# Substitutions in a nanobody designed against BolA

The target is the DNA-binding transcriptional regulator BolA from Gammaproteobacteria.

Target sequence: MVIQQSITEKLQAALSPQYLDVVNESHMHSVPANSETHFKLVIVTDAFNAKRKVARQQHVYQLLAEELAGPVHALAMHTYTPDEWQDRAAPAPDSPNCLGGSKKDQG

Starting nanobody, numbered sequentially along the chain: QLQLVESGGGLVQAGGSMRLSCAASRNIDHYEMGWHRQAPGKQRELVAKIIMDLPLYADSVKGRFTISRDNTKNTVYLQMNSLKVEDTAVYYCAAISMHDFPEYWGQGTQVTVSS

The predicted pose of the binder on its target:
Amino acid sequence: MVIQQSITEKLQAALSPQYLDVVNESHMHSVPANSETHFKLVIVTDAFNAKRKVARQQHVYQLLAEELAGPVHALAMHTYTPDEWQDRAAPAPDSPNCLGGSKKDQG
Amino acid sequence: QLQLVESGGGLVQAGGSMRLSCAASRNIDHYEMGWHRQAPGKQRELVAKIIMDLPLYADSVKGRFTISRDNTKNTVYLQMNSLKVEDTAVYYCAAISMHDFPEYWGQGTQVTVSS
């Protein structure tokens, strides 16, 4: 968990996120036990305001350059502002169980 | 299926330069592209990768090697300068999808640095 904690601390320090999830997905790949080589991130922060998705990704890659040049083989991320994160939840269906099902788009 | 073919390896004297190329069979825009190497008796190690437009290097090659990509030609390059005997290895091109992590590897090209 050394690498997971380093990623978490760097993102917390740089982005002050309202929500941060750092998931080690290495066990889903052919790597040694306890590897820290594949990560998926969910980052919700006001620091992404006025930034397009590509710019957010570039910034996160730069923040984690040491890890990506070393132990981290692959990194995937989902980036949101707090408003975007809330809007994701707010489009939750207006179809409660008594109205029958509706189609939902999940990213 | 993405196929990768390396070229440009060979024999070079220490202090010399060499350029490796990796041709991809299709578009590489959404892939992290990289070079890894494996010396005899050692584990494969990262040399350089390029994620979008951000190049990253292992400490052992910083300042000597440069990775670049030309997405219009589906090609990745590794310019190797100030080569050392310790750079002797088989060099592999790799592509990793930035979405779901399937990865593809080339066959490798030998680089031999003589003293």
């Amino acid at each position: 968990m050394v690498i997971q904690q380093s990623i978490t601390e760097k993102l917390q320090a740089a982005l002050s996120p309202q929500y941060l999830d750092v998931v080690n997905e290495s066990h889903m790949h052919s790597v040694p036990a306890n590897s820290e080589t594949h990560f998926k991130l969910v980052i919700v922060t006001d620091a992404f305001n006025a930034k397009r998705k590509v710019a957010r990704q570039q910034h996160v890659y730069q923040l984690l350059a040491e890890e990506l040049a070393g132990p981290v083989h692959a990194l995937a991320m989902h980036t949101y502002t707090p408003d975007e994160w809330q809007d994701r939840a707010a489009p939750a269906p207006d179809s409660p169980n008594c109205l029958g099902g509706s189609k939902k788009d999940q990213g | 299926q993405l196929q990768l073919v390396e070229s440009g390896g060979g024999l070079v004297q220490a202090g010399g330069s060499m350029r490796l190329s990796c041709a991809a069979s299709r578009n590489i825009d959404h892939y992290e592209m990289g070079w890894h190497r494996q010396a005899p008796g050692k584990q494969r190690e990262l040399v350089a990768k390029i994620i979008m437009d951000l190049p990253l290097y292992a400490d052992s090659v910083k300042g000597r090697f440069t990775i670049s990509r030309d997405n219009t030609k589906n090609t990745v390059y590794l310019q190797m300068n100030s080569l050392k005997v310790e750079d002797t290895a088989v060099y592999y091109c790799a592509a990793i999808s930035m979405h779901d992590f399937p990865e593809y590897w080339g066959q490798g090209t030998q680089v031999t640095v003589s003293s």

All structures here are computed, so every binding effect is a prediction rather than a measurement.

1. The first variant changes leucine 56 to proline and tyrosine 57 to leucine in the nanobody's CDR2 loop. Leu56 rests on the target's helical residues Ala65, Leu68 and Ala69, while Tyr57 only grazes Ala69. The predicted effect is strongly negative, and the starting design remains the parent. No reliable complex emerges. Proline may distort the backbone that presents this hydrophobic contact, although either substitution could be responsible.

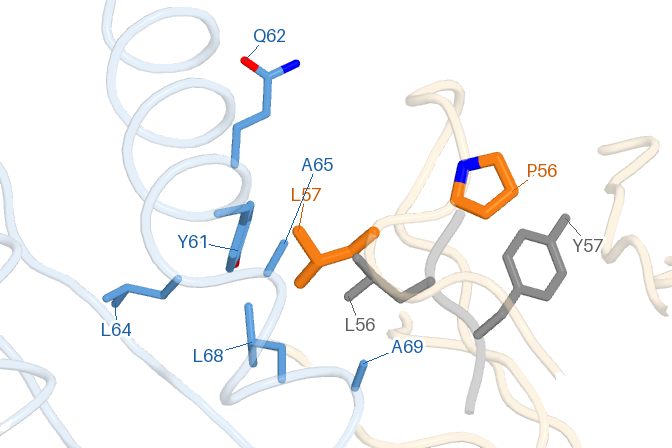
Leucine 56 to proline and tyrosine 57 to leucine, overlaid on the parent's pose, with old side chains gray, new ones orange and target residues, including Ala65, Leu68 and Ala69, blue. The close-ups each come from a single predicted structure, whose polar contacts are dashed; only those that persist from model to model count as bonds in the text.

2. Leucine 54 to tyrosine is paired with phenylalanine 101 to glutamine in CDR3. Leu54 lies against target Tyr61 and Gln62; Phe101 covers target His29 and the strand residues His38, Phe39, Ala74, Leu75 and Ala76. The pair has a large negative predicted effect and is discarded. Its binding geometry is uncertain, but polar glutamine probably replaces a broad hydrophobic contact poorly, and tyrosine may crowd the helix.

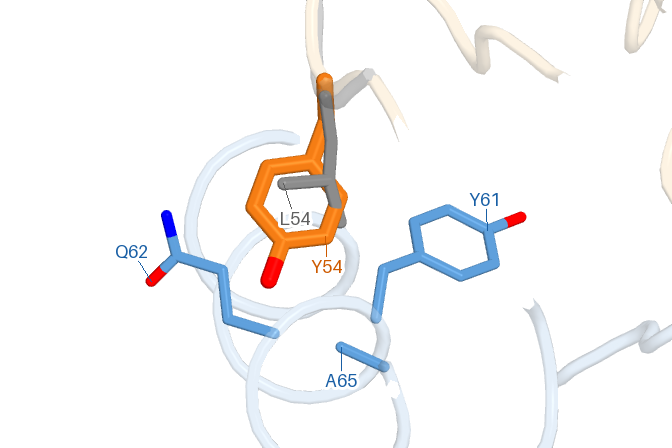
Leucine 54 to tyrosine, overlaid on the parent's pose beside target Tyr61, Gln62 and Ala65.

3. The sole substitution is methionine 52 to valine. In CDR2, Met52 stretches along a target helix, touching Val54, Gln57, Gln58 and Tyr61. The predicted effect is strongly negative, so methionine stays. The variant finds no dependable placement, suggesting that short, β-branched valine cannot reach far enough across this surface.

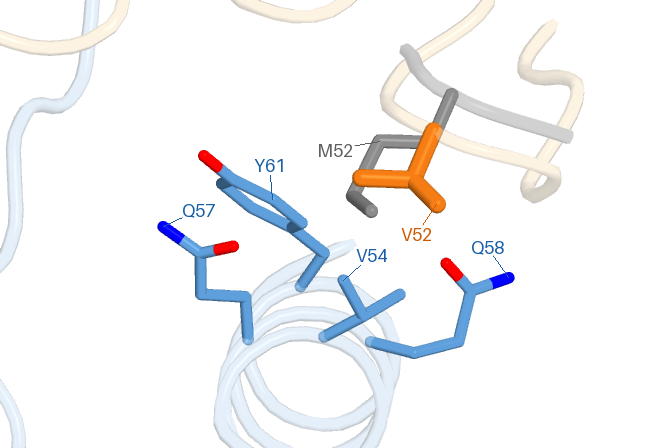
Methionine 52 to valine, with target Val54, Gln57, Gln58 and Tyr61.

4. Proline 102 to alanine alters a CDR3 residue that has no persistent contact with BolA. The predicted effect is positive, and this variant becomes the parent. Ala102 also makes no lasting contact, but binder Lys49 now packs against target Leu68, and binder Glu103 against target His73. Removing proline's backbone constraint may let the nanobody settle more closely.

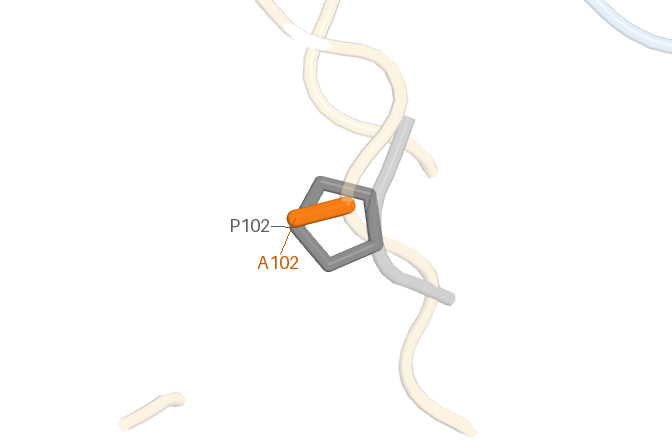
Proline 102 to alanine, with no target residue near enough to show.

5. This variant combines methionine 52 to tyrosine with glutamate 103 to threonine. Met52 touches target Val54, Gln57, Gln58 and Tyr61, while Glu103 lies against target His73 and hydrogen-bonds to it. With a negative predicted effect, the pair is dropped. Tyr52 keeps the same neighbours, now hydrogen-bonding to Gln57, but Thr103 has no steady partner. Packing also disappears between binder Lys49 and target Leu68, and between binder Ile96 and target His73. A looser hold around His73 is a plausible cause, though tyrosine may contribute.

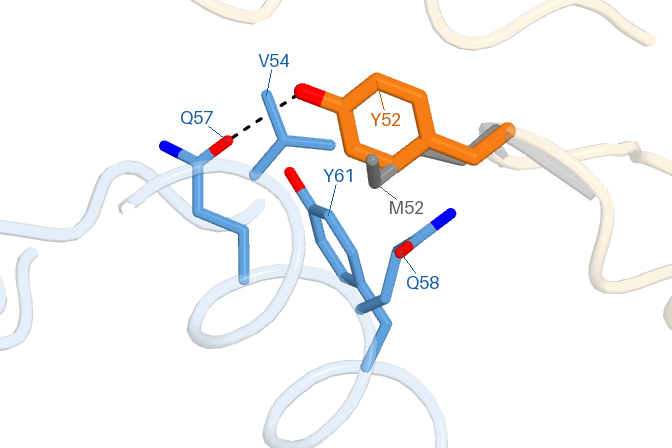
Methionine 52 to tyrosine near target Val54, Gln57, Gln58 and Tyr61, with the parent overlaid on the variant's pose.

6. CDR3 receives isoleucine 96 to methionine and phenylalanine 101 to leucine. Ile96 touches target His73, and Phe101 spans the target's strands and His29. The predicted effect is negative, leaving the parent in place. The nanobody shifts: Met96 meets target Ala74, and Leu101 keeps the strand contacts while exchanging His29 for Glu25. Binder Glu32, Met98 and His99 gain hydrogen bonds to target Leu75, Met77 and His78, respectively. These apparently fail to compensate as binder Glu103 releases His73 and Lys49 stops packing against Leu68.

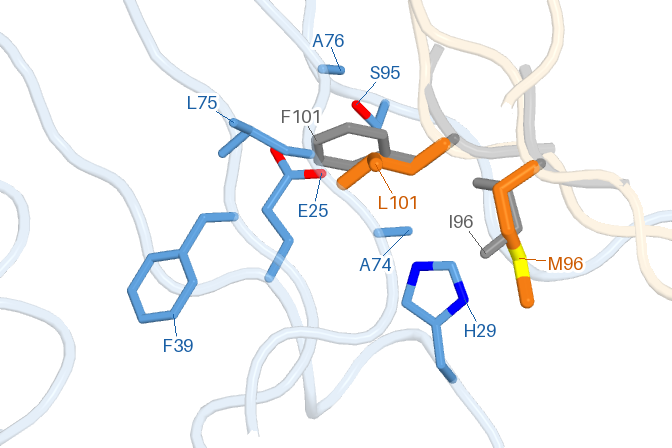
Phenylalanine 101 to leucine and isoleucine 96 to methionine near target Glu25, His29, Phe39 and Ala74, in the variant's pose.

7. Leucine 56 to tyrosine accompanies phenylalanine 101 to isoleucine. Leu56 contacts target Ala65, Leu68 and Ala69, and Phe101 occupies the strand surface around target Phe39. Together they have a strongly negative predicted effect, and neither is kept. No convincing complex is obtained. Branched isoleucine may fit the strands poorly, or tyrosine's hydroxyl may be unwelcome on the nonpolar helical patch.

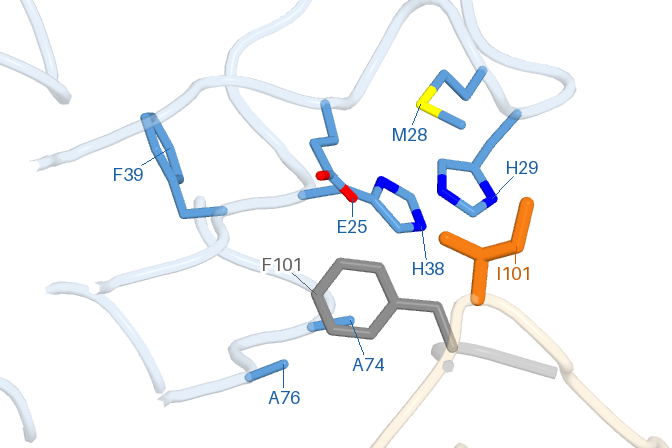
Phenylalanine 101 to isoleucine, overlaid on the parent's pose near target His29, His38, Phe39 and Ala76.

8. Two CDR2 neighbours change, aspartate 53 to threonine and leucine 54 to threonine. Asp53 hydrogen-bonds to target Gln58, and Leu54 leans on target Tyr61 and Gln62. The predicted effect is negative by a wide margin, and the parent stands. New contacts cannot be assigned, but removing a carboxylate and shortening a hydrophobic side chain could loosen adjacent holds on one helix.

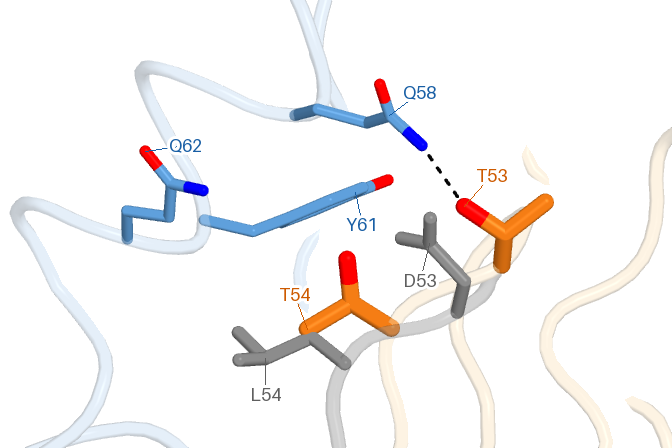
Aspartate 53 to threonine and leucine 54 to threonine, with target Gln58, Tyr61 and Gln62.

9. Lysine 49 to glutamine is tested alone. Lys49 donates hydrogen bonds to the backbone of target Leu68 and Val72 and also packs against Leu68. A large negative predicted effect follows, so lysine is retained. The variant has no well-defined binding mode. Lysine's long chain and charged tip probably suit the carbonyl oxygens exposed where the helix gives way to a loop, a role that shorter, neutral glutamine would fill poorly.

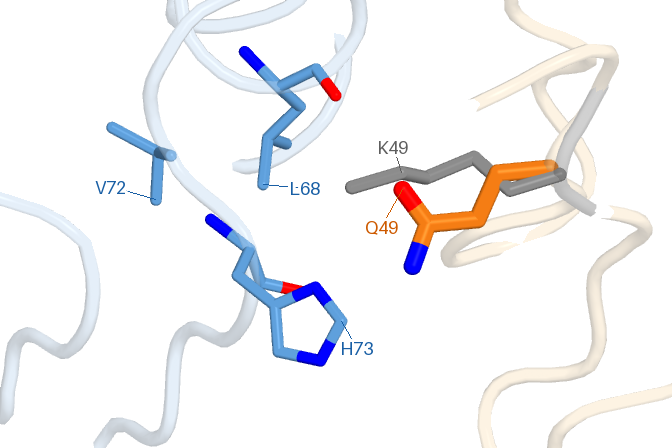
Lysine 49 to glutamine, overlaid on the parent's pose beside target Leu68, Val72 and His73.

10. Here the substitutions are leucine 54 to alanine and tyrosine 57 to lysine. Leu54 covers target Tyr61 and Gln62, whereas Tyr57 merely brushes target Ala69. The predicted effect is strongly negative, and both are set aside. The nanobody cannot be placed reliably. Loss of leucine's packing surface is a likely reason, though Tyr57 could matter for the nanobody's own shape.

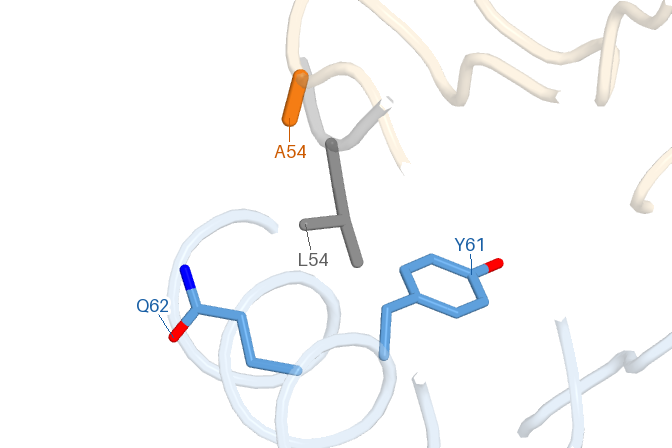
Leucine 54 to alanine, overlaid on the parent's pose beside target Tyr61 and Gln62.

11. Isoleucine 96 to threonine comes with methionine 98 to leucine. Ile96 sits against target His73, and Met98 makes only glancing contact with target Tyr61 and Ala76. The parent is kept, as the predicted effect is strongly negative. There is no trustworthy complex to inspect, but smaller, more polar threonine may support the His73 ring less well.

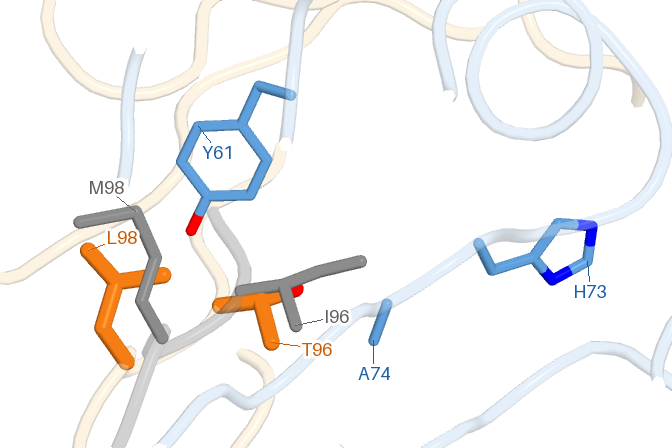
Isoleucine 96 to threonine and methionine 98 to leucine, with target Tyr61, His73 and Ala74.

12. This variant carries isoleucine 51 to glutamine and aspartate 53 to glycine. Ile51 packs against target Tyr61 and Leu68, and Asp53 hydrogen-bonds to target Gln58. Their joint predicted effect is strongly negative, and neither goes forward. The bound arrangement is unresolved. Glutamine would put an amide into a hydrophobic contact, while glycine would remove a hydrogen bond and might slacken the loop.

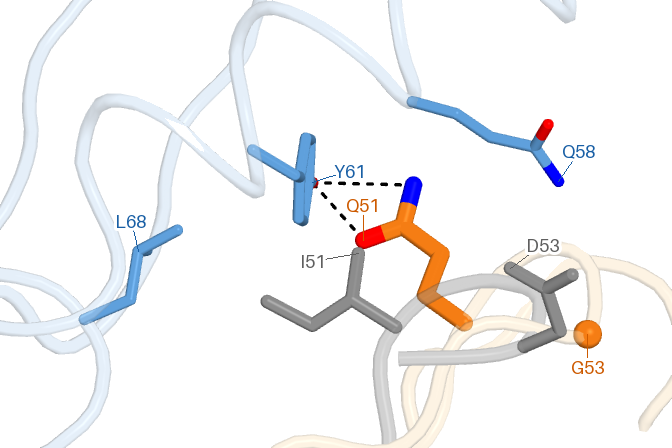
Isoleucine 51 to glutamine and aspartate 53 to glycine, with target Gln58, Tyr61 and Leu68.

13. Methionine 52 to leucine is combined with methionine 98 to leucine. Met52 runs along target Val54, Gln57, Gln58 and Tyr61; Met98 skims target Tyr61 and Ala76. The predicted effect is positive, making this the new parent. Leu52 keeps all those helix contacts except Val54, Leu98 adds a light touch on target Leu75, and the backbone of binder His99 hydrogen-bonds to target Lys40. Leucine may offer enough reach with less flexibility than methionine, although neither substitution can be credited alone. The presence of Leu98 here also points to Thr96 as the likelier problem in variant 11.

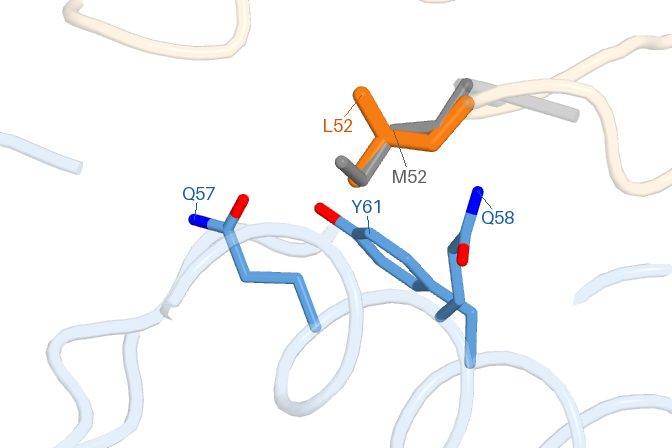
Methionine 52 to leucine near target Gln57, Gln58 and Tyr61, with the earlier binder overlaid on the variant's pose.

14. Leucine 52 to asparagine is joined by isoleucine 96 to histidine. Leu52 contacts target Gln57, Gln58 and Tyr61, and Ile96 contacts target His73. The predicted effect proves strongly negative, and the parent is unchanged. No credible placement results. Both substitutions exchange aliphatic packing groups for polar ones, which may weaken two parts of the modelled interface at once.

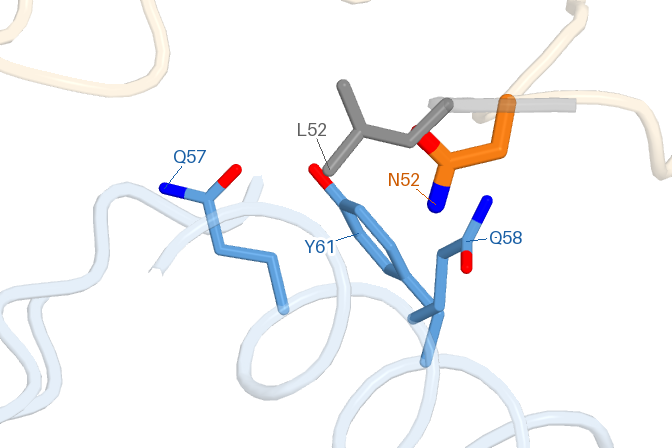
Leucine 52 to asparagine, with target Gln57, Gln58 and Tyr61.

15. A single substitution, leucine 54 to valine, alters the side chain lying on target Tyr61 and Gln62. Its predicted effect is strongly negative, so leucine stays. Binder Val54 touches target Gln58 and Tyr61 but no longer Gln62. Elsewhere, binder Lys49 loses a hydrogen bond to the target's His73 backbone, His99 loses its bond to target Lys40, and Phe101 leaves target Phe39. Hydrophobicity alone seems insufficient here; leucine's length and shape may help seat the whole interface.

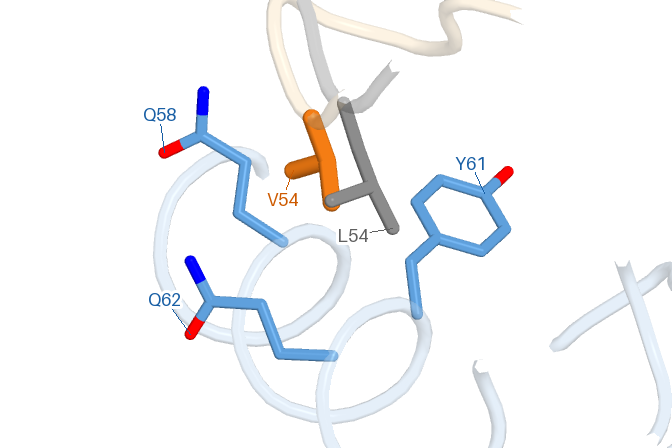
Leucine 54 to valine, with target Gln58, Tyr61 and Gln62.

16. Leucine 56 to phenylalanine changes a residue that, in this parent, touches target Ala65 and Leu68. The predicted effect is essentially neutral, and the parent is retained. Phe56 keeps both contacts and reaches target Tyr61, while binder Leu54 trades Tyr61 for Gln58. The larger ring appears to redistribute packing without a net gain.

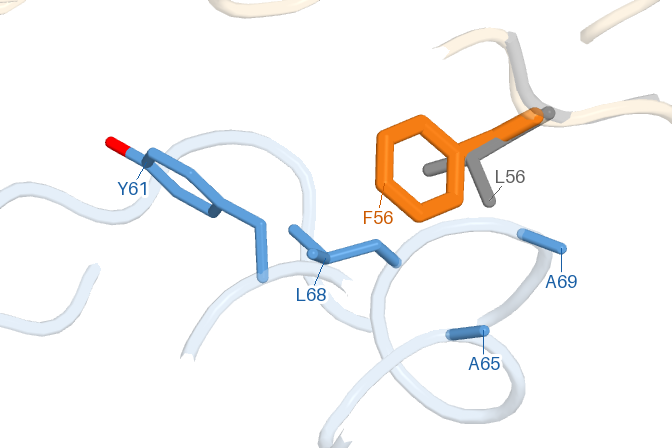
Leucine 56 to phenylalanine, with target Tyr61, Ala65, Leu68 and Ala69.

17. Glutamate 32 to glutamine, in CDR1, accompanies phenylalanine 101 to methionine. Glu32 lightly touches target His73 and Ala74; Phe101 covers target His29, His38, Phe39, Lys40 and Ala74 through Ala76. The pair has a positive predicted effect and is carried forward. Gln32 hydrogen-bonds to the His73 backbone, and Met101 contacts target Glu25, His38, Phe39 and Ala74 through Ala76. Binder Leu56 regains target Ala69, while His99 loses its bond to Lys40. Unlike glutamate, glutamine can donate to a backbone carbonyl, and flexible methionine may mould to the strands; either could explain the gain.

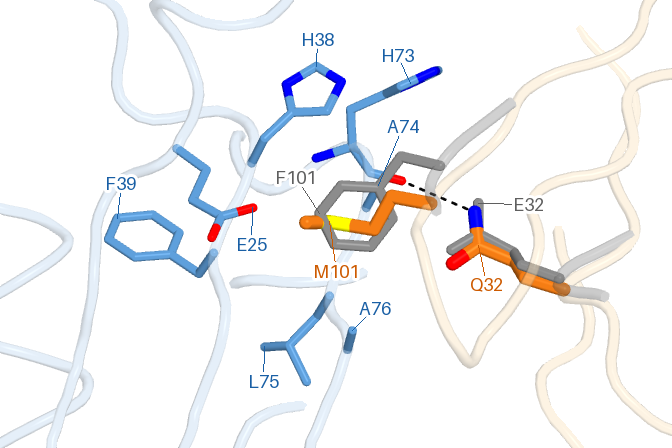
Glutamate 32 to glutamine and phenylalanine 101 to methionine, with target Glu25, His38, Phe39 and His73 through Ala76.

18. Aspartate 53 to glutamine is paired with isoleucine 96 to tyrosine. Asp53 hydrogen-bonds to target Gln58, and Ile96 now rests on target His73 and Ala74. The predicted effect is strongly negative, and neither is adopted. No reliable structure shows why, but tyrosine may be too bulky beside His73, and glutamine may upset the geometry of the bond to Gln58.

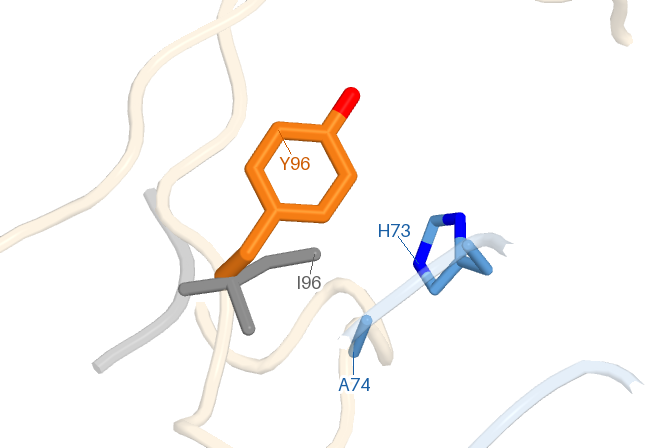
Isoleucine 96 to tyrosine, overlaid on the parent's pose beside target His73 and Ala74.

The best design overall is variant 17, predicted to be far better than the starting nanobody and modelled with a confident interface. It carries glutamate 32 to glutamine, methionine 52 to leucine, methionine 98 to leucine, phenylalanine 101 to methionine and proline 102 to alanine.

Final sequence: QLQLVESGGGLVQAGGSMRLSCAASRNIDHYQMGWHRQAPGKQRELVAKIILDLPLYADSVKGRFTISRDNTKNTVYLQMNSLKVEDTAVYYCAAISLHDMAEYWGQGTQVTVSS

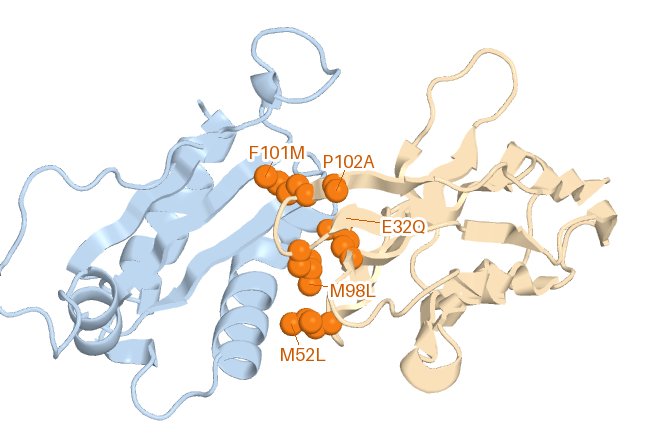
The final complex, with BolA pale blue, the nanobody pale orange and side chains that differ from the start as orange spheres.

Against BolA's helical surface around Tyr61 and Leu68, the predictions favor hydrophobic CDR2 side chains with sufficient reach: isoleucine at 51, leucine at 52 and 54, and leucine or phenylalanine at 56. Framework Leu46 adds a contact with target Ala69. On the target's strands, they favor a large nonpolar residue at binder position 101, with methionine in the best combination. Alanine is preferred to proline at 102, and leucine is accommodated at the peripheral position 98.

The favored polar contacts run from binder Lys49 to the backbone of target Leu68 and Val72, and from binder Asp53 to target Gln58. Target His73 is held by three binder residues, with Gln32 bonding to its backbone, Glu103 to its side chain, and Ile96 packing alongside.

The clearest things to avoid, each tested alone, are valine at binder position 52 or 54 and glutamine at 49. Paired substitutions argue more tentatively against proline at 56, polar or bulky replacements for Ile96, polar groups at the other packing positions, and loss of Asp53 or Glu103. Throughout, the predictions favor designs that engage the helical surface, the His73 loop and the strands together.